Target, a HicB family antitoxin from Bacillota: MLSAYPACFIKEDTGYSVIFPDLNTATCGDDLEDAFSMAVDCLAGYLYSSNLEGENVPPASGLQDIDIQKIMDELEVTSNEAFVNIVTVDVAEYYSQR

Starting binder, a 78-residue minibinder: MKLFEVPRAIEDEAREAAEEILEEDVSEGDKILEKFAKAAIEVAEEQENEVRRELAFNQAKYLYHKLKYLIDLKRAAQ

Here is the predicted structure of the unmutated complex.
Amino acid sequence: MLSAYPACFIKEDTGYSVIFPDLNTATCGDDLEDAFSMAVDCLAGYLYSSNLEGENVPPASGLQDIDIQKIMDELEVTSNEAFVNIVTVDVAEYYSQR
Amino acid sequence: MKLFEVPRAIEDEAREAAEEILEEDVSEGDKILEKFAKAAIEVAEEQENEVRRELAFNQAKYLYHKLKYLIDLKRAAQ
Repeated sequence: MLSAYPACFIKEDTGYSVIFPDLNTATCGDDLEDAFSMAVDCLAGYLYSSNLEGENVPPASGLQDIDIQKIMDELEVTSNEAFVNIVTVDVAEYYSQR
Repeated sequence: MKLFEVPRAIEDEAREAAEEILEEDVSEGDKILEKFAKAAIEVAEEQENEVRRELAFNQAKYLYHKLKYLIDLKRAAQ
């Protein structure tokens, strides 16, 4: 079963920072492809850890509900390239292949 | 430099160490986990921005569980 959460991608000097606002967690990548790969890994790890600990997982926001500029302001970061995209993963499938 | 890069670098080093050392002595897994947790928490605590600090701490938490999964997998294979 696929899980889907919005993530903020913020370009910086050495790649992208990736923030999951609903999950209050983050990762980064060295370029766009790496950033998406790390975003999938981050989402899978969060969902796996939450299931292991018996913790409830917050519901996903819609893309239009994420205010990326507000998030950038809170993080005290600026960027000429920032966007929100949906990240999906099947957690069981992801870990069965590792 | 980008945000949250340091915890990823620490996780990459710990994963590599786990793959090399656990081939020889599975008891080293707990030491690798302890070293990772300490380093990741120290990096997160250095963030003066409260939002950055919380994000860095949560990043460290999920990376810890990933590393533990890797170590448990290698223990089961022996």

The site spans the target's strands, around Ser17, Ile19 and Asn24 to Gly29, and nearby helices carrying Asp41, Tyr48, Ser49, Leu75 and Tyr95. The binder meets it mainly through its N-terminal loop and helix 3. All structures and outcomes here are computed predictions, and none has been measured. Each variant is built on the baseline, the best design so far, which at first is the starting binder.

Problem: Binder His65, in helix 3, rests against target Ser49 and hydrogen-bonds to it. A colleague thinks H65F weakens predicted binding. Is that so?

Solution: No, predicted binding is comparable, and the baseline stays. Phe65 touches target Ser49, Leu52 and Glu53, so wider packing may offset the lost hydrogen bond.

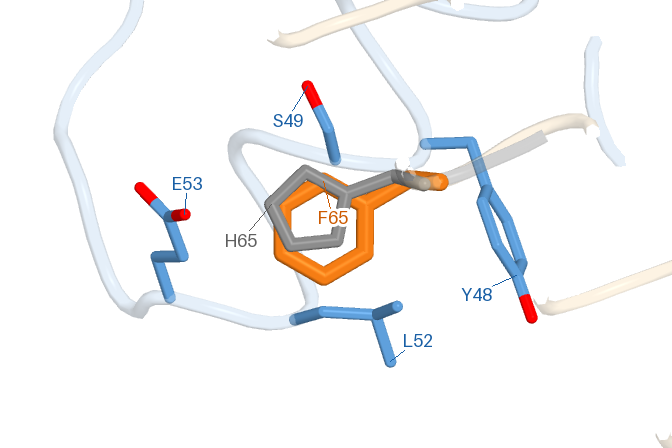
H65F beside target Ser49, Leu52 and Glu53, with the old side chain gray, the new one orange and target residues blue. Here and below, any dashes link polar atoms that lie close in one sampled model; the discussion ignores those that don't recur across predictions.

Problem: Binder Tyr69, in helix 3, lies against target Tyr48 and Tyr95. If your budget covers only variants predicted to improve binding, does Y69F qualify?

Solution: It doesn't; predicted binding is flat, and Tyr69 stays. Phenylalanine keeps both partners, suggesting that the ring matters more than the hydroxyl.

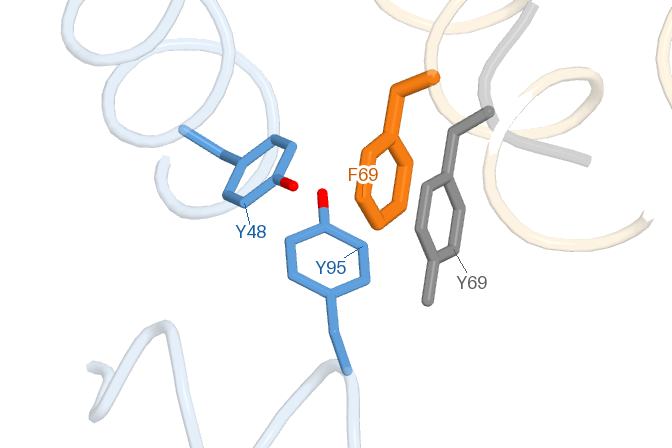
Y69F with target Tyr48 and Tyr95.

Problem: Return to binder His65 and its hydrogen bond to target Ser49. Does H65Y give better predicted affinity than the baseline has?

Solution: No, predicted affinity is about equal, so histidine remains. Tyr65 contacts target Ser49 and Glu53 and moves the hydrogen bond to Glu53, apparently an even trade.

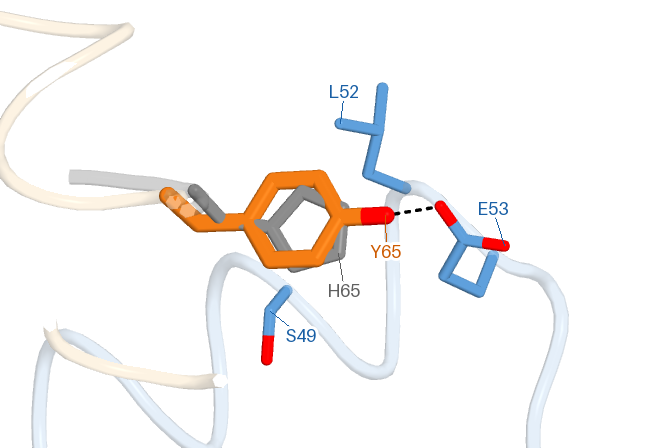
H65Y with target Ser49, Leu52 and Glu53.

Problem: Binder Glu54, in helix 3, touches and hydrogen-bonds to target Asn24. In the model, does E54D tighten or loosen the complex?

Solution: Neither; modelled binding is about the same, and the baseline holds. The shorter Asp54 hardly reaches target Asn24, but binder Asn58 now packs there and may compensate.

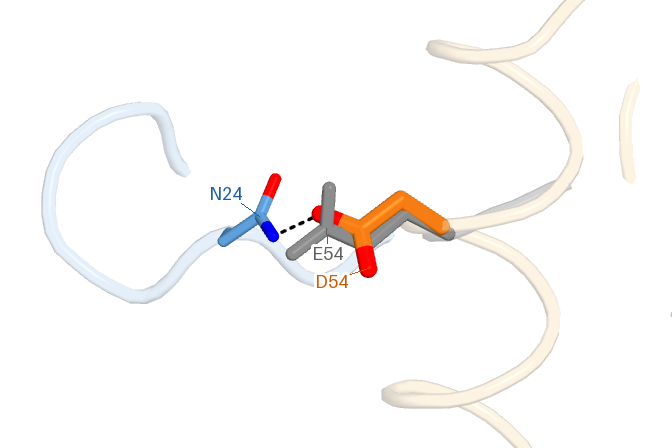
E54D with target Asn24.

Problem: Binder Val51, early in helix 3, sits against target Leu75. In what direction, if any, would V51I move predicted binding?

Solution: The prediction stays put, as does the baseline. Ile51 reaches target Glu74 as well as Leu75, but extra hydrocarbon beside a charged residue seems to add little.

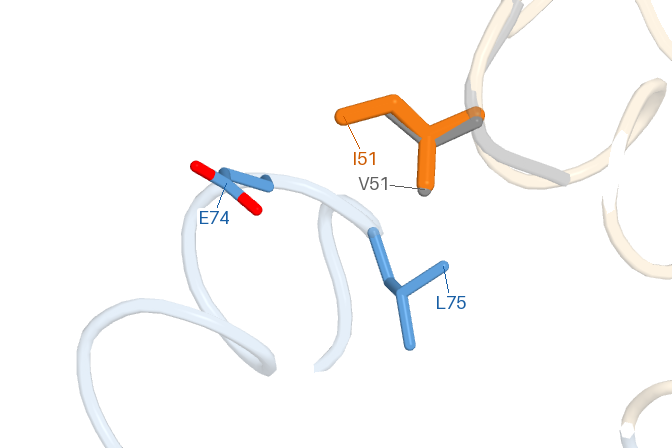
V51I with target Glu74 and Leu75.

Problem: Consider V51I with E54Y, changing the binder's contact with target Leu75 and its hydrogen bond to target Asn24. Does the pair raise, lower or preserve predicted binding?

Solution: It preserves predicted binding and is not kept. Ile51 again adds target Glu74, while Tyr54 leans on target Asn24 without a hydrogen bond, another sign that this bond is dispensable.

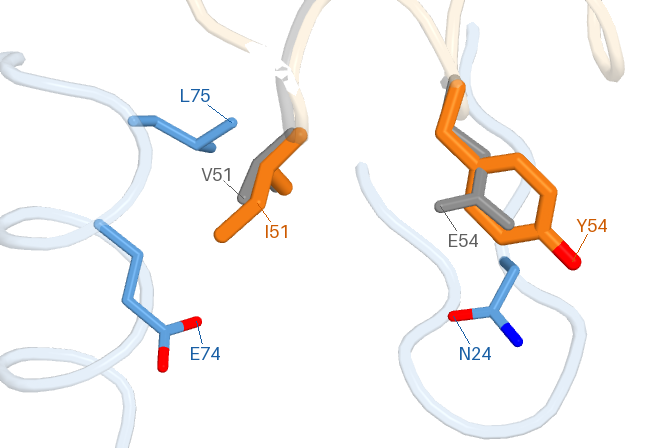
V51I and E54Y with target Asn24, Glu74 and Leu75.

Problem: In the binder's loop, Leu3 touches target Leu75, and its backbone hydrogen-bonds to target Glu12 and Ser17. Binder Tyr62, in helix 3, covers target Cys42, Gly45 and Tyr46. Your colleague expects poorer binding from L3T with Y62L. Does the model agree?

Solution: No, predicted binding is comparable, and the baseline stands. Thr3 has no lasting contact, and Leu62 lets go of target Tyr46. Gains elsewhere may balance this: binder Phe4 meets target Ser17 and Cys28, and binder Arg52 forms a salt bridge with target Glu12.

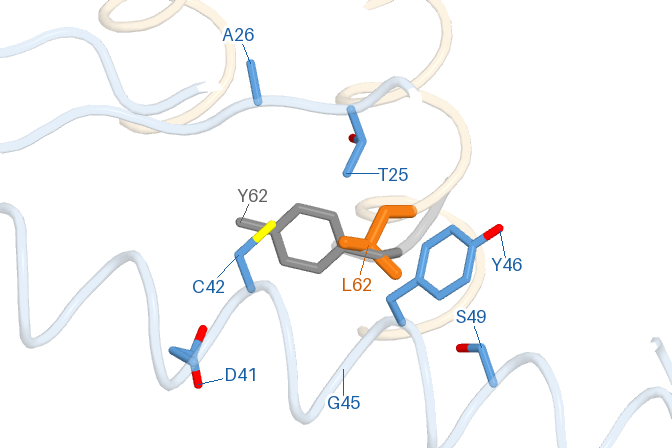
Y62L with target residues including Cys42, Gly45 and Tyr46.

Problem: E54S puts a small polar side chain where binder Glu54 touches and bonds to target Asn24. Does it earn a place in a budget reserved for predicted gains?

Solution: It doesn't; computed binding is flat, and Glu54 stays. Ser54 keeps the hydrogen bond, and binder Lys61 gains a salt bridge with target Glu53. Position 54 appears tolerant of both size and charge.

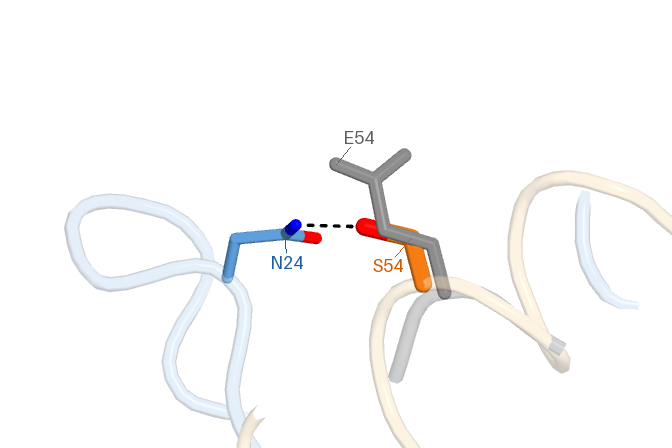
E54S with target Asn24.

Problem: Binder Phe4, in the N-terminal loop, rests on target Ile19 and Ala26. Does F4Y improve predicted affinity over the baseline?

Solution: Yes, predicted affinity is far better, and this variant becomes the baseline. Tyr4 lies against target Gly15, Tyr16 and Cys28 and hydrogen-bonds to Asp30, while its backbone bonds to target Glu12 and Ser17. Binder Lys2 trades its hydrogen bonds with target Thr14 for a salt bridge with Asp13. The added hydroxyl probably favors a more polar setting and helps reseat the whole loop.

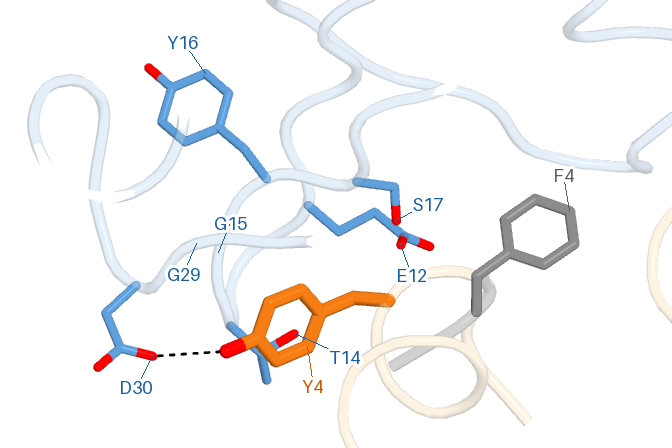
F4Y with target Glu12, Gly15, Tyr16, Ser17 and Asp30, the old binder laid onto the new pose.

Problem: Binder Leu3 now touches target Ser17, Leu75 and Val77, with its backbone bonded to target Glu12. Binder Tyr62 touches target Cys42. In the model, does L3T with Y62S tighten or loosen the complex?

Solution: It tightens the modelled complex, and both mutations join F4Y in the baseline. Thr3 and Ser62 only graze the target. Binder Lys2, however, leaves target Asp13 to lie along Glu76 and Val77, making a backbone-to-backbone hydrogen bond with target Thr78. Smaller side chains may let the loop settle there, though neither mutation can be credited alone.

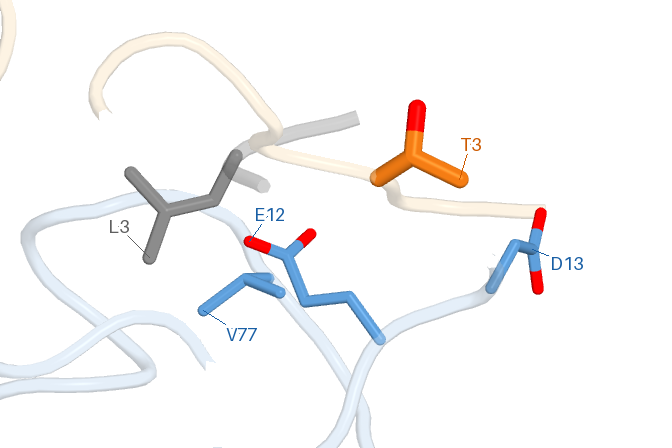
L3T with target Glu12, Asp13 and Val77, the old binder laid onto the new pose.

Problem: Binder Thr3 brushes target Glu12, Asp13, Glu76 and Val77. Which way, if any, would T3P move predicted binding?

Solution: Predicted binding moves sharply downward, so Thr3 stays. Pro3 also makes only light contact, but binder Lys2 loses target Val77 and Thr78, and binder Glu5 loses its bond to the backbone of target Asp13. Proline restricts backbone shape, which may keep its neighbors from their partners.

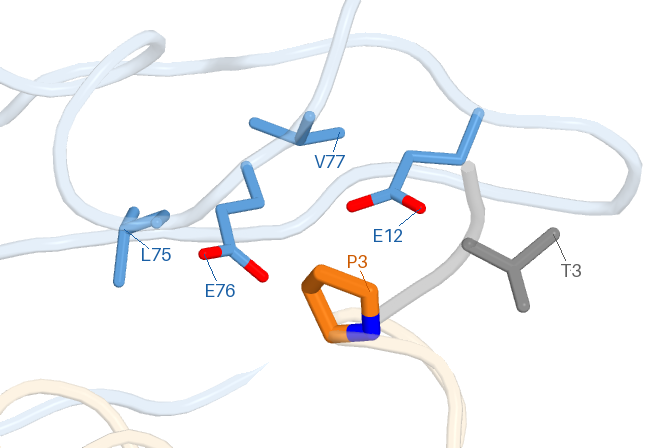
T3P with target Glu12, Leu75, Glu76 and Val77, the old binder laid onto the new pose.

Problem: Binder Gln59, in helix 3, sits on target Ala26, and its backbone hydrogen-bonds to target Thr25. Consider Q59L. Does it raise, lower or preserve predicted binding?

Solution: It lowers predicted binding and is dropped. Leu59 keeps the backbone bond but loses target Ala26, and binder Lys2 swings from target Glu76, Val77 and Thr78 back to Glu12 and Asp13. Branched, nonpolar leucine may fit this strand less well than glutamine.

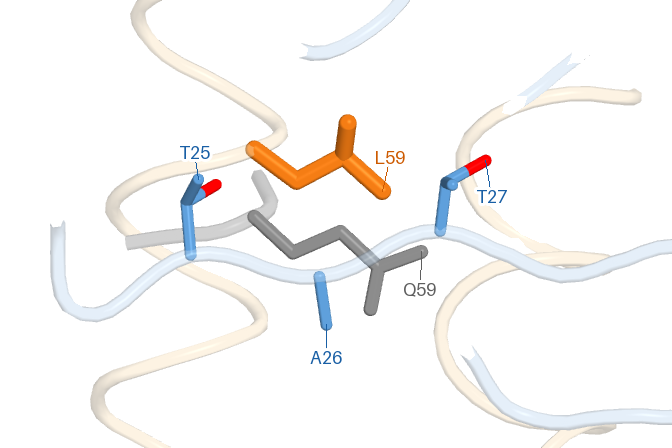
Q59L with target Thr25, Ala26 and Thr27.

Problem: Binder Arg8, in helix 1, touches target Cys28, bonds to the backbone of Thr14 and forms a salt bridge with Asp30. Binder Val51 now only skims target Glu74 and Leu75. Is R8K with V51L predicted to bind more poorly, as your colleague suspects?

Solution: Yes, predicted binding is far poorer, and neither mutation is kept. Leu51 packs against target Leu75, but Lys8 retains only target Cys28, and binder Lys2 loses target Glu76 to Thr78. Lysine probably cannot span the polar partners that arginine's broad guanidinium group reaches, although R8K is not tested alone.

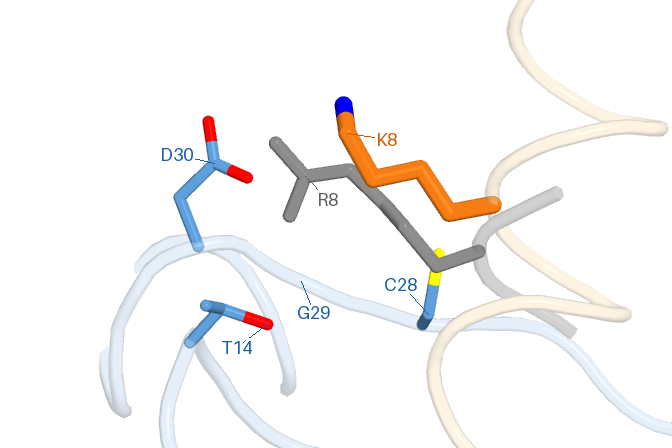
R8K with target Thr14, Cys28, Gly29 and Asp30.

Problem: Binder Arg52, in helix 3, lies on target Leu75 and hydrogen-bonds to the backbone of Leu75 and Glu76. Binder Gln59 meets target Thr25 and Ala26. With funds only for predicted improvements, does R52L with Q59L qualify?

Solution: It doesn't; predicted binding falls steeply, and the baseline holds. Leucine's side chain cannot hydrogen-bond, and Leu52 scarcely reaches target Leu75. Leu59 again loses target Ala26, the binder shifts position, and its Lys2 leaves target Thr78. The drop exceeds that of Q59L alone, suggesting that Arg52 is an anchor.

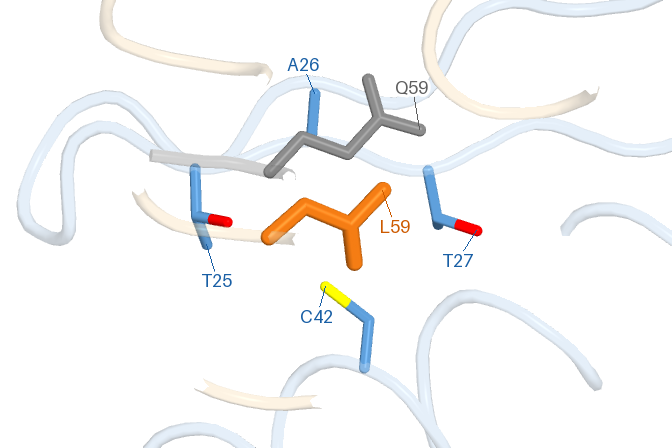
Q59L with target Thr25, Ala26, Thr27 and Cys42.

Problem: Binder Arg8 engages target Thr14, Cys28 and Asp30, while binder Tyr69 meets target Tyr48 and Tyr95. Does R8K with Y69F give better predicted affinity than the baseline?

Solution: No, predicted affinity is far poorer, and the pair is set aside. Lys8 again keeps only target Cys28, Phe69 loses target Tyr95, and binder Lys2 loses target Glu76 to Thr78. Y69F is neutral in the starting binder and both R8K variants fare badly, so suspicion falls on R8K, without proof.

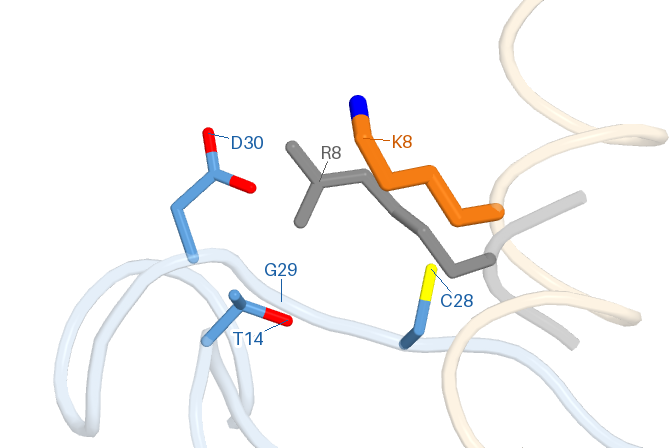
R8K beside target Thr14, Cys28, Gly29 and Asp30.

Problem: Binder Leu55, in helix 3, nestles against target Ile19, Asn24 and Thr25, and binder Thr3 lightly meets target Glu12, Asp13, Glu76 and Val77. Does T3P with L55Q tighten or loosen the modelled complex?

Solution: It loosens the modelled complex, so the baseline stays. Gln55 keeps leucine's partners and adds a hydrogen bond to target Asn24. Pro3 rests on target Val77, but binder Lys2 loses target Glu76 to Thr78. The loss is milder than with T3P alone, so glutamine may partly offset the proline.

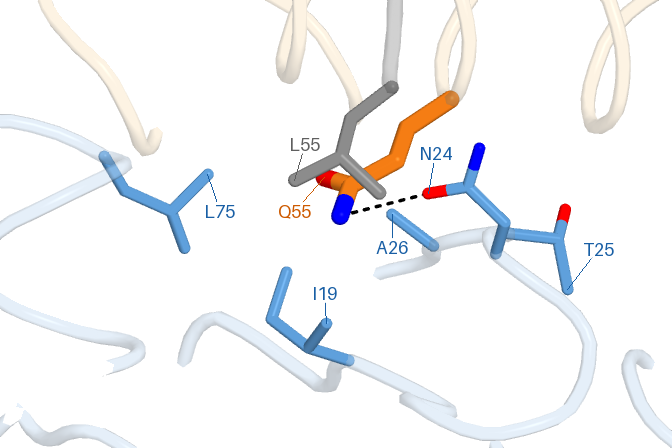
L55Q with target Ile19, Asn24, Thr25, Ala26 and Leu75.

Problem: Binder Ala14, in helix 1, makes no consistent contact with the target. In what direction, if any, would A14S move predicted binding?

Solution: Predicted binding moves far downward, and Ala14 stays. Ser14 has no stable target contact either, so local contacts do not explain the result. Serine favors helices less than alanine and might disturb helix 1 and the preceding loop, where binder Lys2 again loses target Glu76 to Thr78.

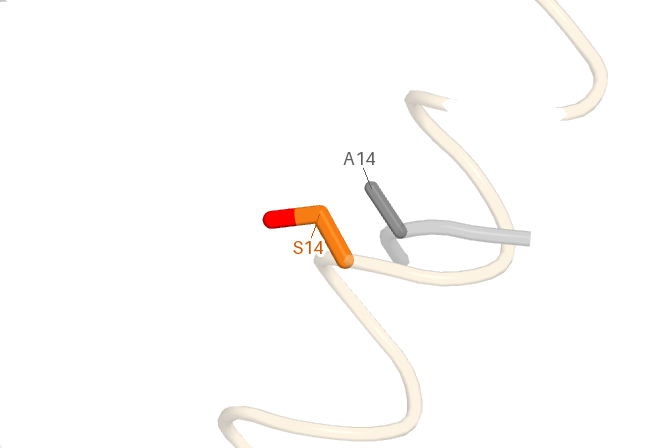
A14S, with no target residue close enough to be drawn.

The best design overall carries L3T, F4Y and Y62S. It is predicted to bind far better than the starting binder, and its interface is modelled with confidence.

Final binder: MKTYEVPRAIEDEAREAAEEILEEDVSEGDKILEKFAKAAIEVAEEQENEVRRELAFNQAKSLYHKLKYLIDLKRAAQ

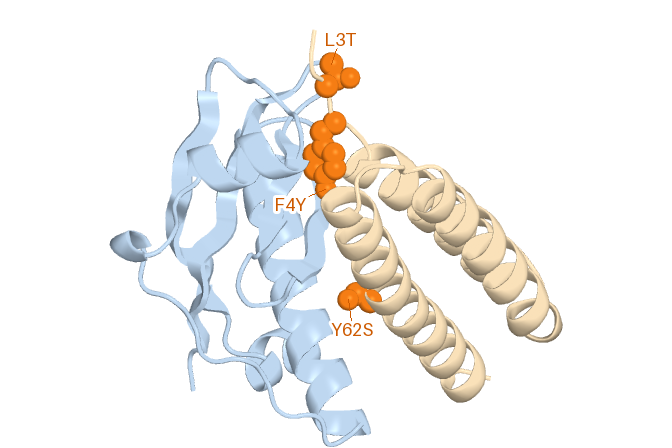
The final complex, with the target pale blue, the binder pale orange and the side chains changed by L3T, F4Y and Y62S as orange spheres.

What does this target want from a binder? The predictions favor, above all, a well-seated N-terminal loop. Tyrosine at binder position 4 gives the clearest gain. In the final design it lies against target Ser17, Ile19, Leu75 and Val77, with its backbone bonded to Glu12, so its earlier bond to target Asp30 seems unnecessary there. Small polar residues at binder positions 3 and 62 are favored as a pair alongside Tyr4. The backbone bond from binder Lys2 to target Thr78 is lost in every variant that falls below this design, though that may be a symptom as much as a cause.

In the binder's helices, the predictions favor arginine at 8 for target Thr14 and Asp30, arginine at 52 for the backbone of target Leu75 and Glu76, and glutamine at 59 against target Ala26. Binder Leu55 covers target Ile19, binder Asn58 bonds to the backbone of target Asn24, binder Lys66 pairs with target Asp41, and an aromatic ring at 69 meets target Tyr48 and Tyr95. Positions 51, 54 and 65 tolerate the mutations tried in the starting binder, without gain. The predictions argue against proline at 3, leucine at 59 and serine at 14, and, on the evidence of paired mutations, against replacing either of those arginines.